# Antibody Substitutions at the Surface of a LysM Protein

A helical tryptophan, neighbored by a proline, distinguished the site examined here on a LysM peptidoglycan-binding domain-containing protein from an Anaerolineae bacterium. The binder was an antibody Fv. All structures and binding effects described below were predicted by computation, and none was measured.

Target sequence: MQAKAEAAAQARDALGRGSQPVGTRGVLGGSERTHVVVAGDSLYKIAAHFYGNGNRWPEIFEANKDIIKNPRIIRPGQKLRIP

Starting antibody: VH: QVQLVESGGGLVQPGGSLRLSCAASGLTVSDYIMNWVRQAPGKGLEWVSVIFVSGRTKYADSVKGRFTISRHNSKNTLYLEMNSLRPEDTAVYYCARMPFSPDEIEAVWGQGTTVTVSS VL: DIQLTQSPSSLSASVGDRVTITCQASQDIDNFLNWYQQKPGKAPKLLIYDASKLQTGVPSRFSASGSGTDFTFTISSLQPEDIATYYCQHYDFSSGAYTTFGGGTKVEIK

In silico complex, binder last:
């Protein structure tokens, strides 16, 4: 997906404008972070973690329609783009 | 105390325009997925439009191209701009925050504002 | 688009009766279905979300079940304060439409 080889942050990334953790904080301008789904995740919880607002879960769903067909069903091991 | 208060309804002729407002208190409109729902006299509920936190919008087919949902974040207010009004748009219009899946269970509705489209 | 067909359109029952309302979706909607109660002159009130989950503060005589295309809403023992119109409501993210409502069921005490 990302031609600028985005770096995914698996740790608890703080949501910020164009910033990412040190492994990911240097990837700006067209870069994309990712999250590998673990047991107990939902799109709402992932959105709450990355954006501070679970109601932004549709943004994650729209960015991952090639992987997720039903927004209630995500599986451990899926690598989701976090826009 | 979360509250949504609609205003701006009234009598308008077919082909006319009207802007509805939904003033929010106790919630920040830009943090929630917000909806307009209408109810024609003696009829059921009909979803009209949604604005997502991202700012993306969707509309019922019956209003596409005629209605625009928007928000003004500093006024904490949701809007519905209605153009090319038709008699079938006559209804009570509610703004609403409706729940998502298991992690969000709160629903908040305003009292509604009445729009009458008649010659 | 998804259509919801609610049955019956109206019913009349005695206090204490079991009341059952059905909602049928035009295609599989998983459990993305809510139930609302609306009393005359009032905004709708959410009772059931995600097909079967009772909203906080809603009396336990209300229940619902179903998934896919067929959904059922039940009042186990009808009370005078339950006079209202009941709506099923679907939210759908896969089609781009956010939500739709059934036609409603008016419940009266005889």
């Amino acid at each position: 997906m990302q031609a600028k080889a985005e770096a995914a942050a698996q740790a608890r990334d703080a949501l910020g404008r164009g910033s990412q953790p040190v492994g990911t904080r240097g990837v700006l301008g067209g870069s994309e972070r990712t999250h590998v789904v673990v047991a107990g995740d939902s799109l709402y919880k992932i959105a709450a973690h990355f954006y501070g607002n679970g109601n932004r879960w549709p943004e994650i769903f729209e960015a991952n329609k090639d992987i997720i067909k039903n927004p209630r069903i995500i599986r451990p091991g899926q690598k989701l783009r976090i826009p | 105390q979360v509250q949504l208060v609609e205003s701006g309804g009234g009598l308008v002729q077919p082909g006319g325009s009207l802007r509805l407002s939904c003033a929010a208190s106790g919630l920040t409109v830009s943090d929630y997925i917000m909806n307009w729902v209408r109810q024609a006299p003696g009829k059921g509920l009909e979803w009209v439009s949604v604005i997502f936190v991202s700012g993306r919008t969707k509309y019922a087919d019956s209003v596409k191209g005629r209605f625009t949902i928007s928000r003004h974040n500093s006024k904490n207010t949701l809007y519905l701009e209605m153009n090319s009004l038709r008699p079938e748009d006559t209804a009570v219009y509610y703004c609403a925050r409706m729940p998502f899946s298991p992690d969000e269970i709160e629903a908040v509705w305003g009292q509604g504002t009445t729009v009458t489209v008649s010659s | 688009d998804i259509q919801l067909t609610q049955s019956p359109s109206s019913l009349s029952a005695s206090v204490g009766d079991r009341v059952t309302i059905t909602c049928q979706a035009s295609q599989d909607i998983d459990n993305f279905l809510n139930w609302y109660q609306q009393k005359p002159g009032k905004a709708p009130k959410l009772l059931i979300y995600d097909a079967s989950k009772l909203q906080t503060g809603v009396p336990s005589r209300f229940s619902a079940s179903g998934s896919g295309t067929d959904f059922t809403f039940t009042i186990s023992s009808l009370q005078p304060e339950d006079i209202a119109t009941y709506y099923c409501q679907h939210y759908d993210f896969s089609s781009g439409a956010y939500t739709t409502f059934g036609g409603g069921t008016k419940v009266e005490i005889k």

Residues were numbered sequentially along each chain. Initially, light-chain Phe93 lay against that tryptophan, target Trp57, and heavy-chain Phe52 against target Pro58. Light-chain Asp50 formed a salt bridge with target Arg72, while heavy-chain Asp103 met target Ser42 and Tyr44.

## Design 1

Heavy-chain Phe100→Ile and Ser101→Asn, with light-chain Phe93→Leu, were predicted to be harmless but brought no gain and were not kept. Ile100 rested more fully on target Trp57, while Asn101 lost a faint contact with target Arg72. Leu93 preserved the packing against target Trp57 and Pro71, suggesting that an aliphatic side chain could also cover this patch.

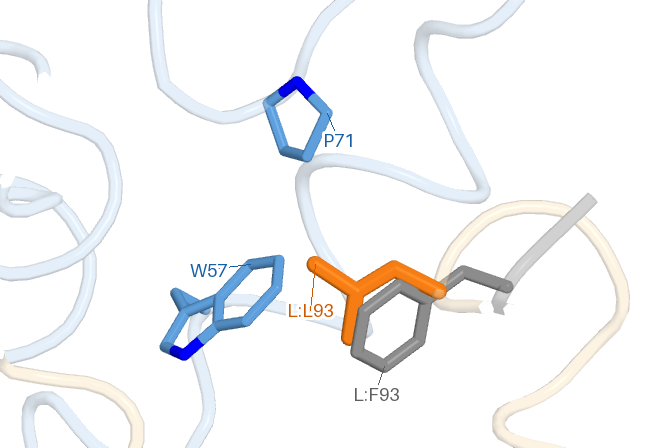
Light-chain Phe93→Leu beside target Trp57 and Pro71, with the old side chain gray, the new one orange and target residues blue. In every panel, a dashed line is a polar contact in that particular model; only those that persist from model to model count as bonds in the text.

## Design 2

Heavy-chain Tyr32→Asn, Asp103→Glu and Glu104→Met came out ahead of the starting antibody in the prediction and were carried forward. Glu103 gave up the hydrogen bond to target Ser42 and the packing on Tyr44, merely grazing target Arg17. Asn32 and Met104 only brushed target Asn55, much like their predecessors. These contacts did not explain the gain.

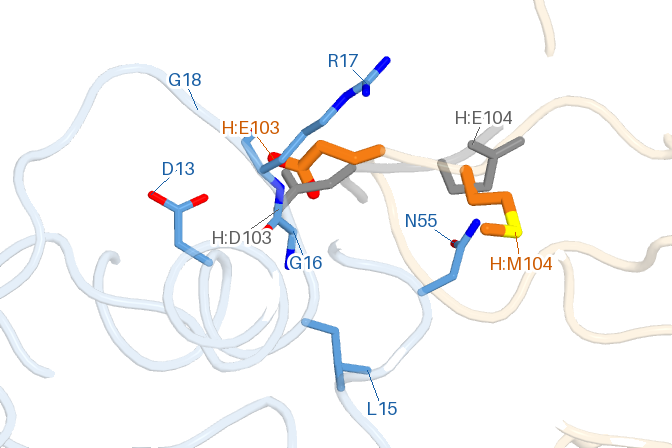
Heavy-chain Asp103→Glu and Glu104→Met, with target residues including Arg17 and Asn55.

## Design 3

With heavy-chain Phe100→Tyr and Ile105→Pro, the antibody was predicted to bind far more tightly and became the best design so far. Tyr100 added a marginal contact with target Arg72 to that with Trp57, and position 105 had no stable partner before or after. Proline restricts the backbone and may have shaped the third heavy-chain loop favorably, although neither substitution was tested alone.

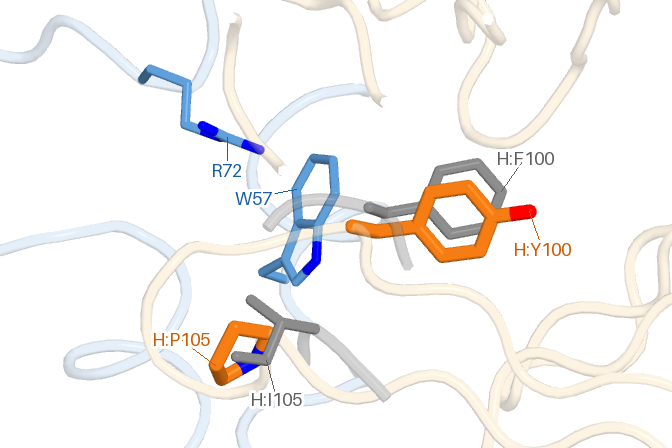
Heavy-chain Phe100→Tyr and Ile105→Pro, with target Trp57 and Arg72.

## Design 4

Heavy-chain Asn32→Gln and light-chain Tyr91→Lys were predicted to destabilize the complex and were dropped. In the best design so far, Asn32 hydrogen-bonded to target Asn55, and the longer glutamine lost that bond. Lys91 lost tyrosine's slight contact with target Arg72, whose positive charge may have repelled it.

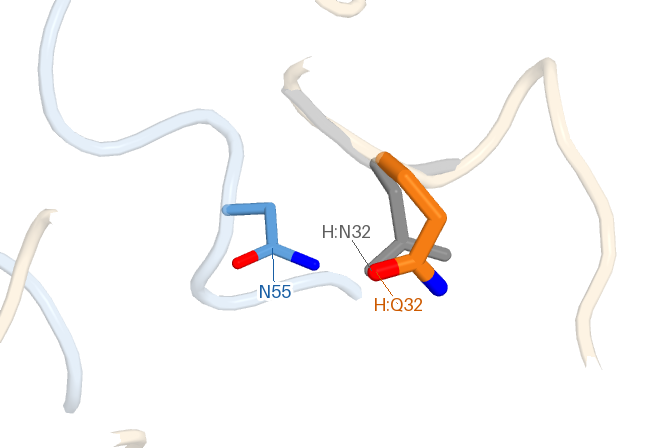
Heavy-chain Asn32→Gln beside target Asn55.

## Design 5

After heavy-chain Asp31→Asn and light-chain Tyr91→Asp, the modelled interface deteriorated, and neither was retained. Position 31 kept its backbone hydrogen bonds to target Asn53 and Asn55. Asp91, despite its complementary charge, did not engage target Arg72, which tyrosine had grazed. So small a change left the cause unclear.

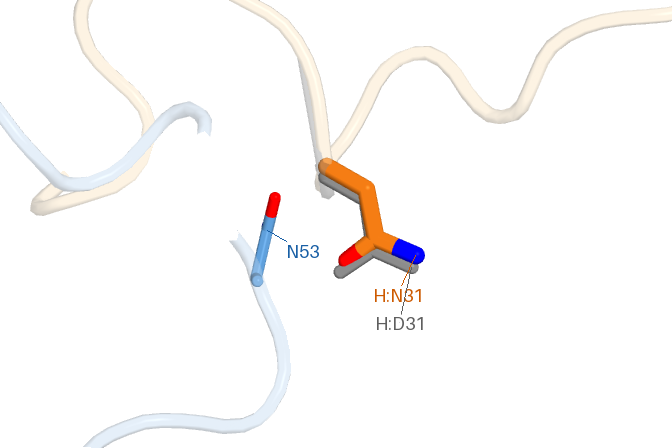
Heavy-chain Asp31→Asn beside target Asn53.

## Design 6

Heavy-chain Ser101→Asn with light-chain Phe32→Trp was predicted to be harmful, and the pair was discarded. Asn101 lay against target Tyr44 as serine had. Trp32, however, contacted target Pro71 in place of Asn70 and Arg72, and heavy-chain Glu103 lost the packing it had by then acquired on Tyr44. The larger ring may have fitted poorly beside the target loop.

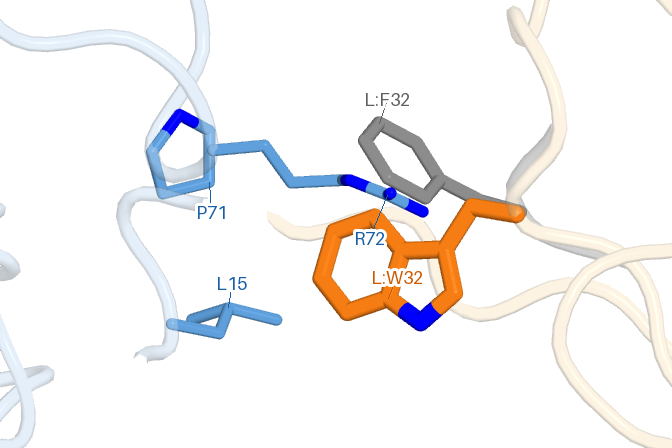
Light-chain Phe32→Trp with target Leu15, Pro71 and Arg72.

## Design 7

Heavy-chain Ile33→Arg and Ser54→Arg, with light-chain Phe32→Tyr, came out far behind in the prediction and were rejected. Previously, Ile33 had touched target Pro58, Ser54 target Glu59, and Phe32 target Asn70 and Arg72. The variant could not be placed reliably on the target, so its contacts were unknown. Forcing a long, charged residue against the nonpolar proline was one possible cause.

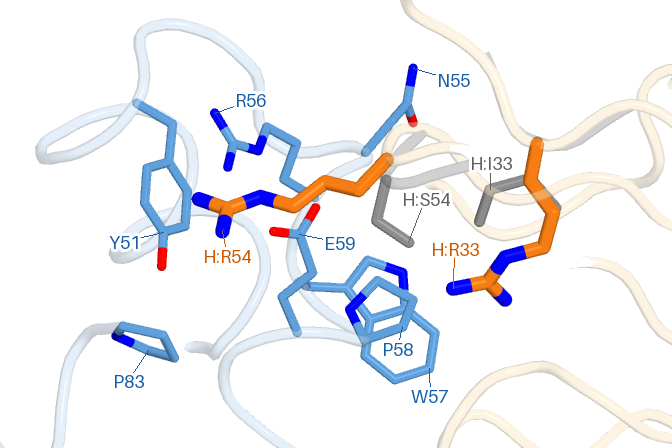
Heavy-chain Ile33→Arg and Ser54→Arg overlaid on the earlier pose, with target residues including Arg56, Pro58 and Glu59.

## Design 8

The design bearing heavy-chain Asp31→Ser and Met104→Lys was predicted to bind more weakly and was set aside. Ser31 preserved the backbone hydrogen bonds, whereas Lys104 stayed on target Tyr44 but lost methionine's contact with target Asn55. A new hydrogen bond between light-chain Asn31 and target Arg72 did not compensate. Added positive charge may have suited this arginine- and lysine-bearing site poorly.

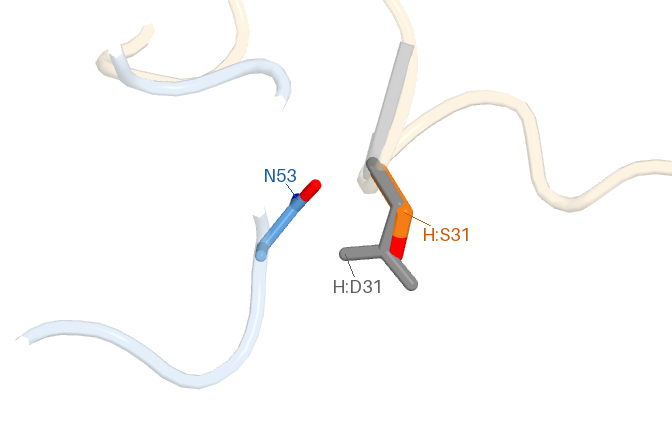
Heavy-chain Asp31→Ser beside target Asn53.

## Design 9

Heavy-chain Met104→Glu, with light-chain Asn31→Ser and Phe32→Asp, was predicted to stabilize the complex, and all three were adopted. The restored Glu104 no longer packed against target Asn55 but added a hydrogen bond to its contact with target Tyr44. Asp32 relinquished target Asn70 and formed a salt bridge with Arg72, which Ser31 now brushed. Better polar complementarity plausibly contributed, though the individual effects were not separated.

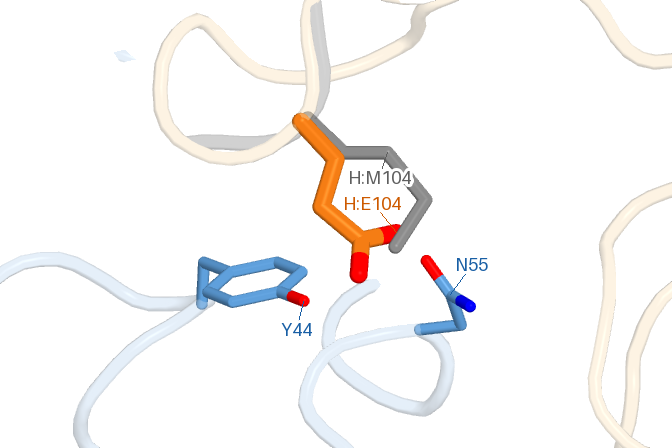
Heavy-chain Met104→Glu with target Tyr44 and Asn55.

## Design 10

Heavy-chain Glu103→Asp, with light-chain Asp32→Phe and Tyr91→Ile, was predicted to be very harmful, leaving Design 9 as the best design so far. The shorter Asp103 kept the hydrogen bond to target Ser42 but no longer lay against Tyr44. Phe32 regained target Asn70 at the cost of the Arg72 salt bridge, and position 91 remained without a stable contact. Heavy-chain Arg56 also lost its packing on target Glu62, so several losses may have accumulated.

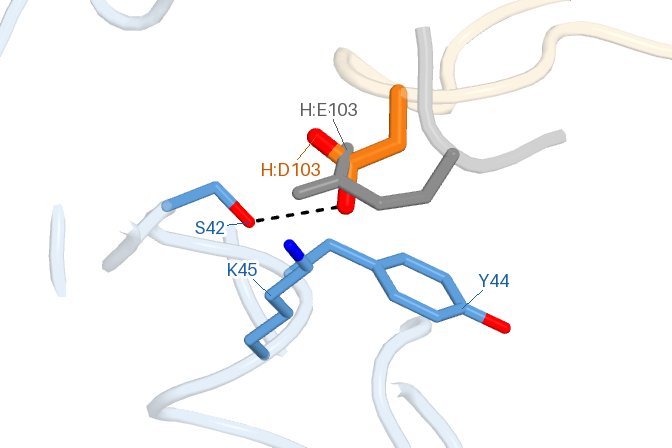
Heavy-chain Glu103→Asp with target Ser42, Tyr44 and Lys45.

## Design 11

Heavy-chain Asn32→His and light-chain Asp30→Ser left predicted binding essentially unchanged and were not adopted. Histidine maintained the hydrogen bond to target Asn55 that glutamine had lost. Ser30 exchanged a hydrogen bond with target Asn70 for glancing contacts with Asn70 and Ile73, suggesting that this bond was dispensable.

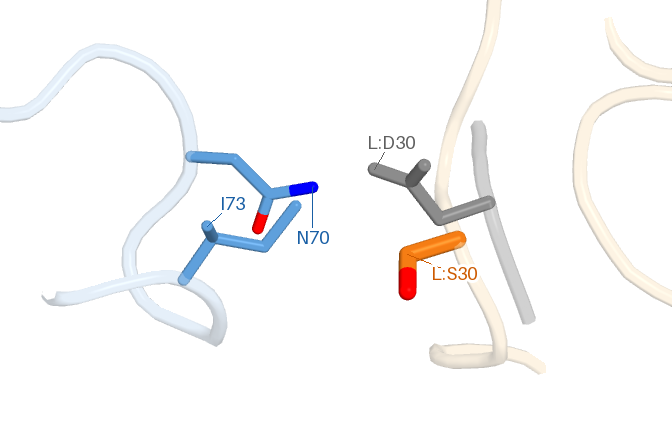
Light-chain Asp30→Ser with target Asn70 and Ile73.

## Design 12

With heavy-chain Phe52→Leu and Glu103→Tyr and light-chain Phe93→Tyr, the modelled interface deteriorated sharply, and the set was discarded. Leu52 lost target Pro58, Tyr103 touched target Ser42 and Tyr44 without the former hydrogen bond, and Tyr93 kept target Trp57 and Phe61 but lost Pro71. The antibody also shifted, removing the packing of heavy-chain Ile33 on target Pro58 and heavy-chain Arg56 on target Glu62. The disruption could not be assigned to one substitution.

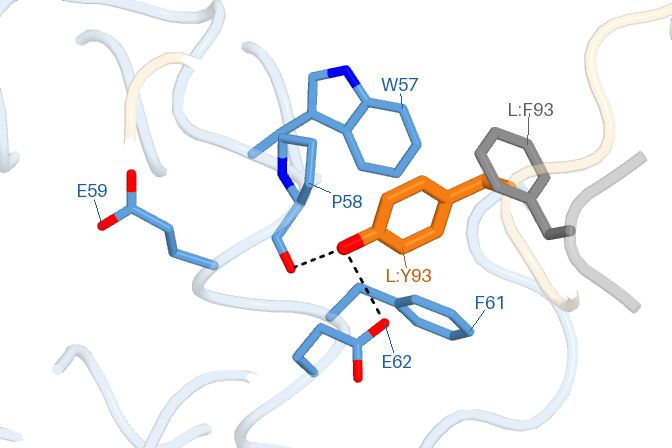
Light-chain Phe93→Tyr with target residues including Trp57, Pro58 and Phe61.

## Design 13

Heavy-chain Asp31→Glu and light-chain Asp32→Gly came out about level in the prediction and were not carried forward. Position 31 again kept its backbone hydrogen bonds. Glycine surrendered the salt bridge to target Arg72, while heavy-chain Pro105 gained contact with target Tyr44. Either the other changes compensated, or a small side chain mattered more than charge at light-chain position 32.

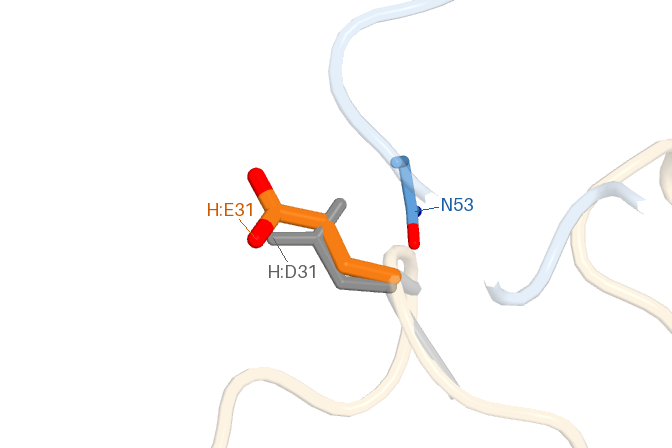
Heavy-chain Asp31→Glu beside target Asn53.

## Design 14

Heavy-chain Phe52→Leu and Tyr100→Gln, with light-chain Phe93→Ile, were predicted to destabilize the complex greatly and were rejected. Leu52 and Gln100 only skimmed target Pro58 and Trp57, respectively, where the rings had packed. Ile93 held target Trp57 and Pro71 but lost Phe61, and heavy-chain Arg56 no longer rested on target Glu62. Removing three aromatic rings probably left this nonpolar surface poorly covered.

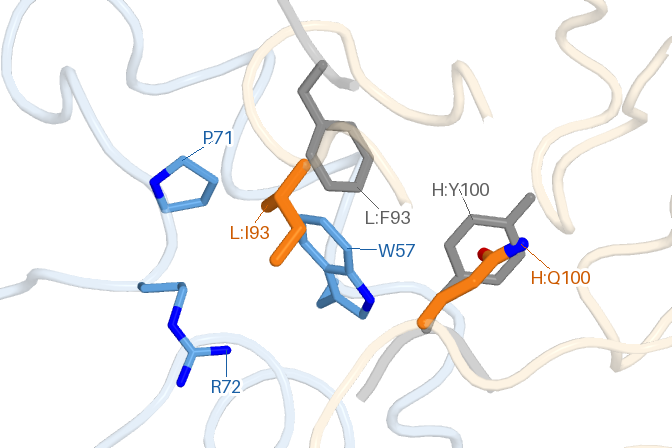
Light-chain Phe93→Ile and heavy-chain Tyr100→Gln, with target Trp57, Pro71 and Arg72.

## Design 15

Heavy-chain Ser54→Arg, Ser101→Ile and Glu103→Met were predicted to be harmless overall but, offering no advantage, were not kept. Ile101 reached beyond target Tyr44 to Leu43, Trp57, Pro71 and Arg72. Met103 lost its hydrogen bond but lay against target Ser42, Tyr44 and Lys45. Arg54 left target Glu59 and approached the like-charged target Arg56. Elsewhere, packing increased around target Tyr44, Trp57 and Pro58, but light-chain Asp30 lost its bond to target Asn70 and light-chain Phe93 lost target Pro71. Gains and losses apparently cancelled.

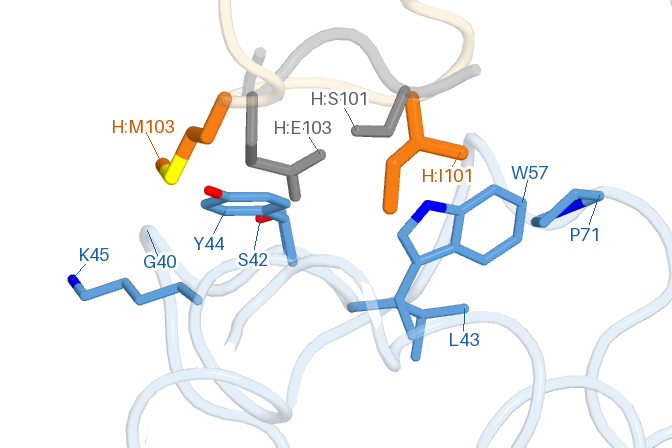
Heavy-chain Ser101→Ile and Glu103→Met, with target residues including Ser42, Tyr44, Lys45 and Trp57.

## What the predictions favored

Design 9 was the best overall and was predicted to bind far more tightly than the starting antibody, with a confidently modelled interface. It carried heavy-chain Tyr32→Asn, Phe100→Tyr, Asp103→Glu and Ile105→Pro, and light-chain Asn31→Ser and Phe32→Asp.

Final antibody: VH: QVQLVESGGGLVQPGGSLRLSCAASGLTVSDNIMNWVRQAPGKGLEWVSVIFVSGRTKYADSVKGRFTISRHNSKNTLYLEMNSLRPEDTAVYYCARMPYSPEEPEAVWGQGTTVTVSS VL: DIQLTQSPSSLSASVGDRVTITCQASQDIDSDLNWYQQKPGKAPKLLIYDASKLQTGVPSRFSASGSGTDFTFTISSLQPEDIATYYCQHYDFSSGAYTTFGGGTKVEIK

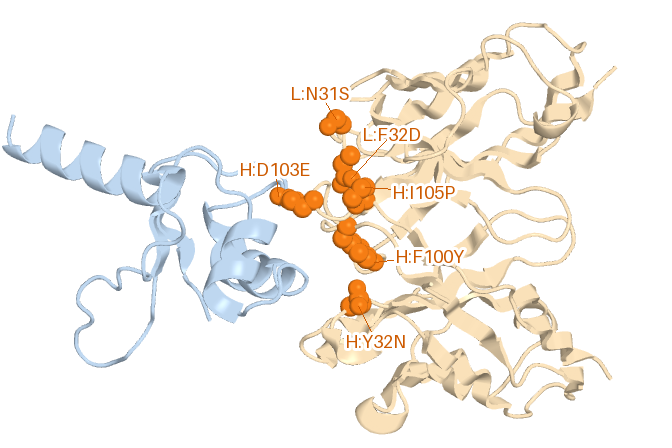
The final complex, with the target pale blue, the antibody pale orange and side chains that differ from the start as orange spheres.

Because substitutions always came in groups, preferences at single positions remained inferences. The predictions favored covering target Trp57, Pro58, Phe61 and Pro71 with large hydrophobic side chains: heavy-chain Ile33, Phe52 and Tyr100, and light-chain Phe93. Heavy-chain Pro105 accompanied Tyr100 in the largest gain, possibly by shaping the loop.

Around that patch, they favored heavy-chain Glu103 and Glu104 at target Ser42 and Tyr44, asparagine or histidine at heavy-chain position 32 for target Asn55, and light-chain Asp50 with a small residue, aspartate or glycine, at light-chain position 32 beside target Arg72. Heavy-chain position 31 bonded through the backbone with every side chain tried, and methionine was tolerated at heavy-chain position 103 in one combination. Heavy-chain Arg56 and light-chain Tyr98 completed the interface at target Glu62.

The predictions disfavored combinations that shrank heavy-chain Phe52, placed a bulky ring at light-chain position 32, replaced light-chain Tyr91, or introduced positive charge at heavy-chain position 33 or 104.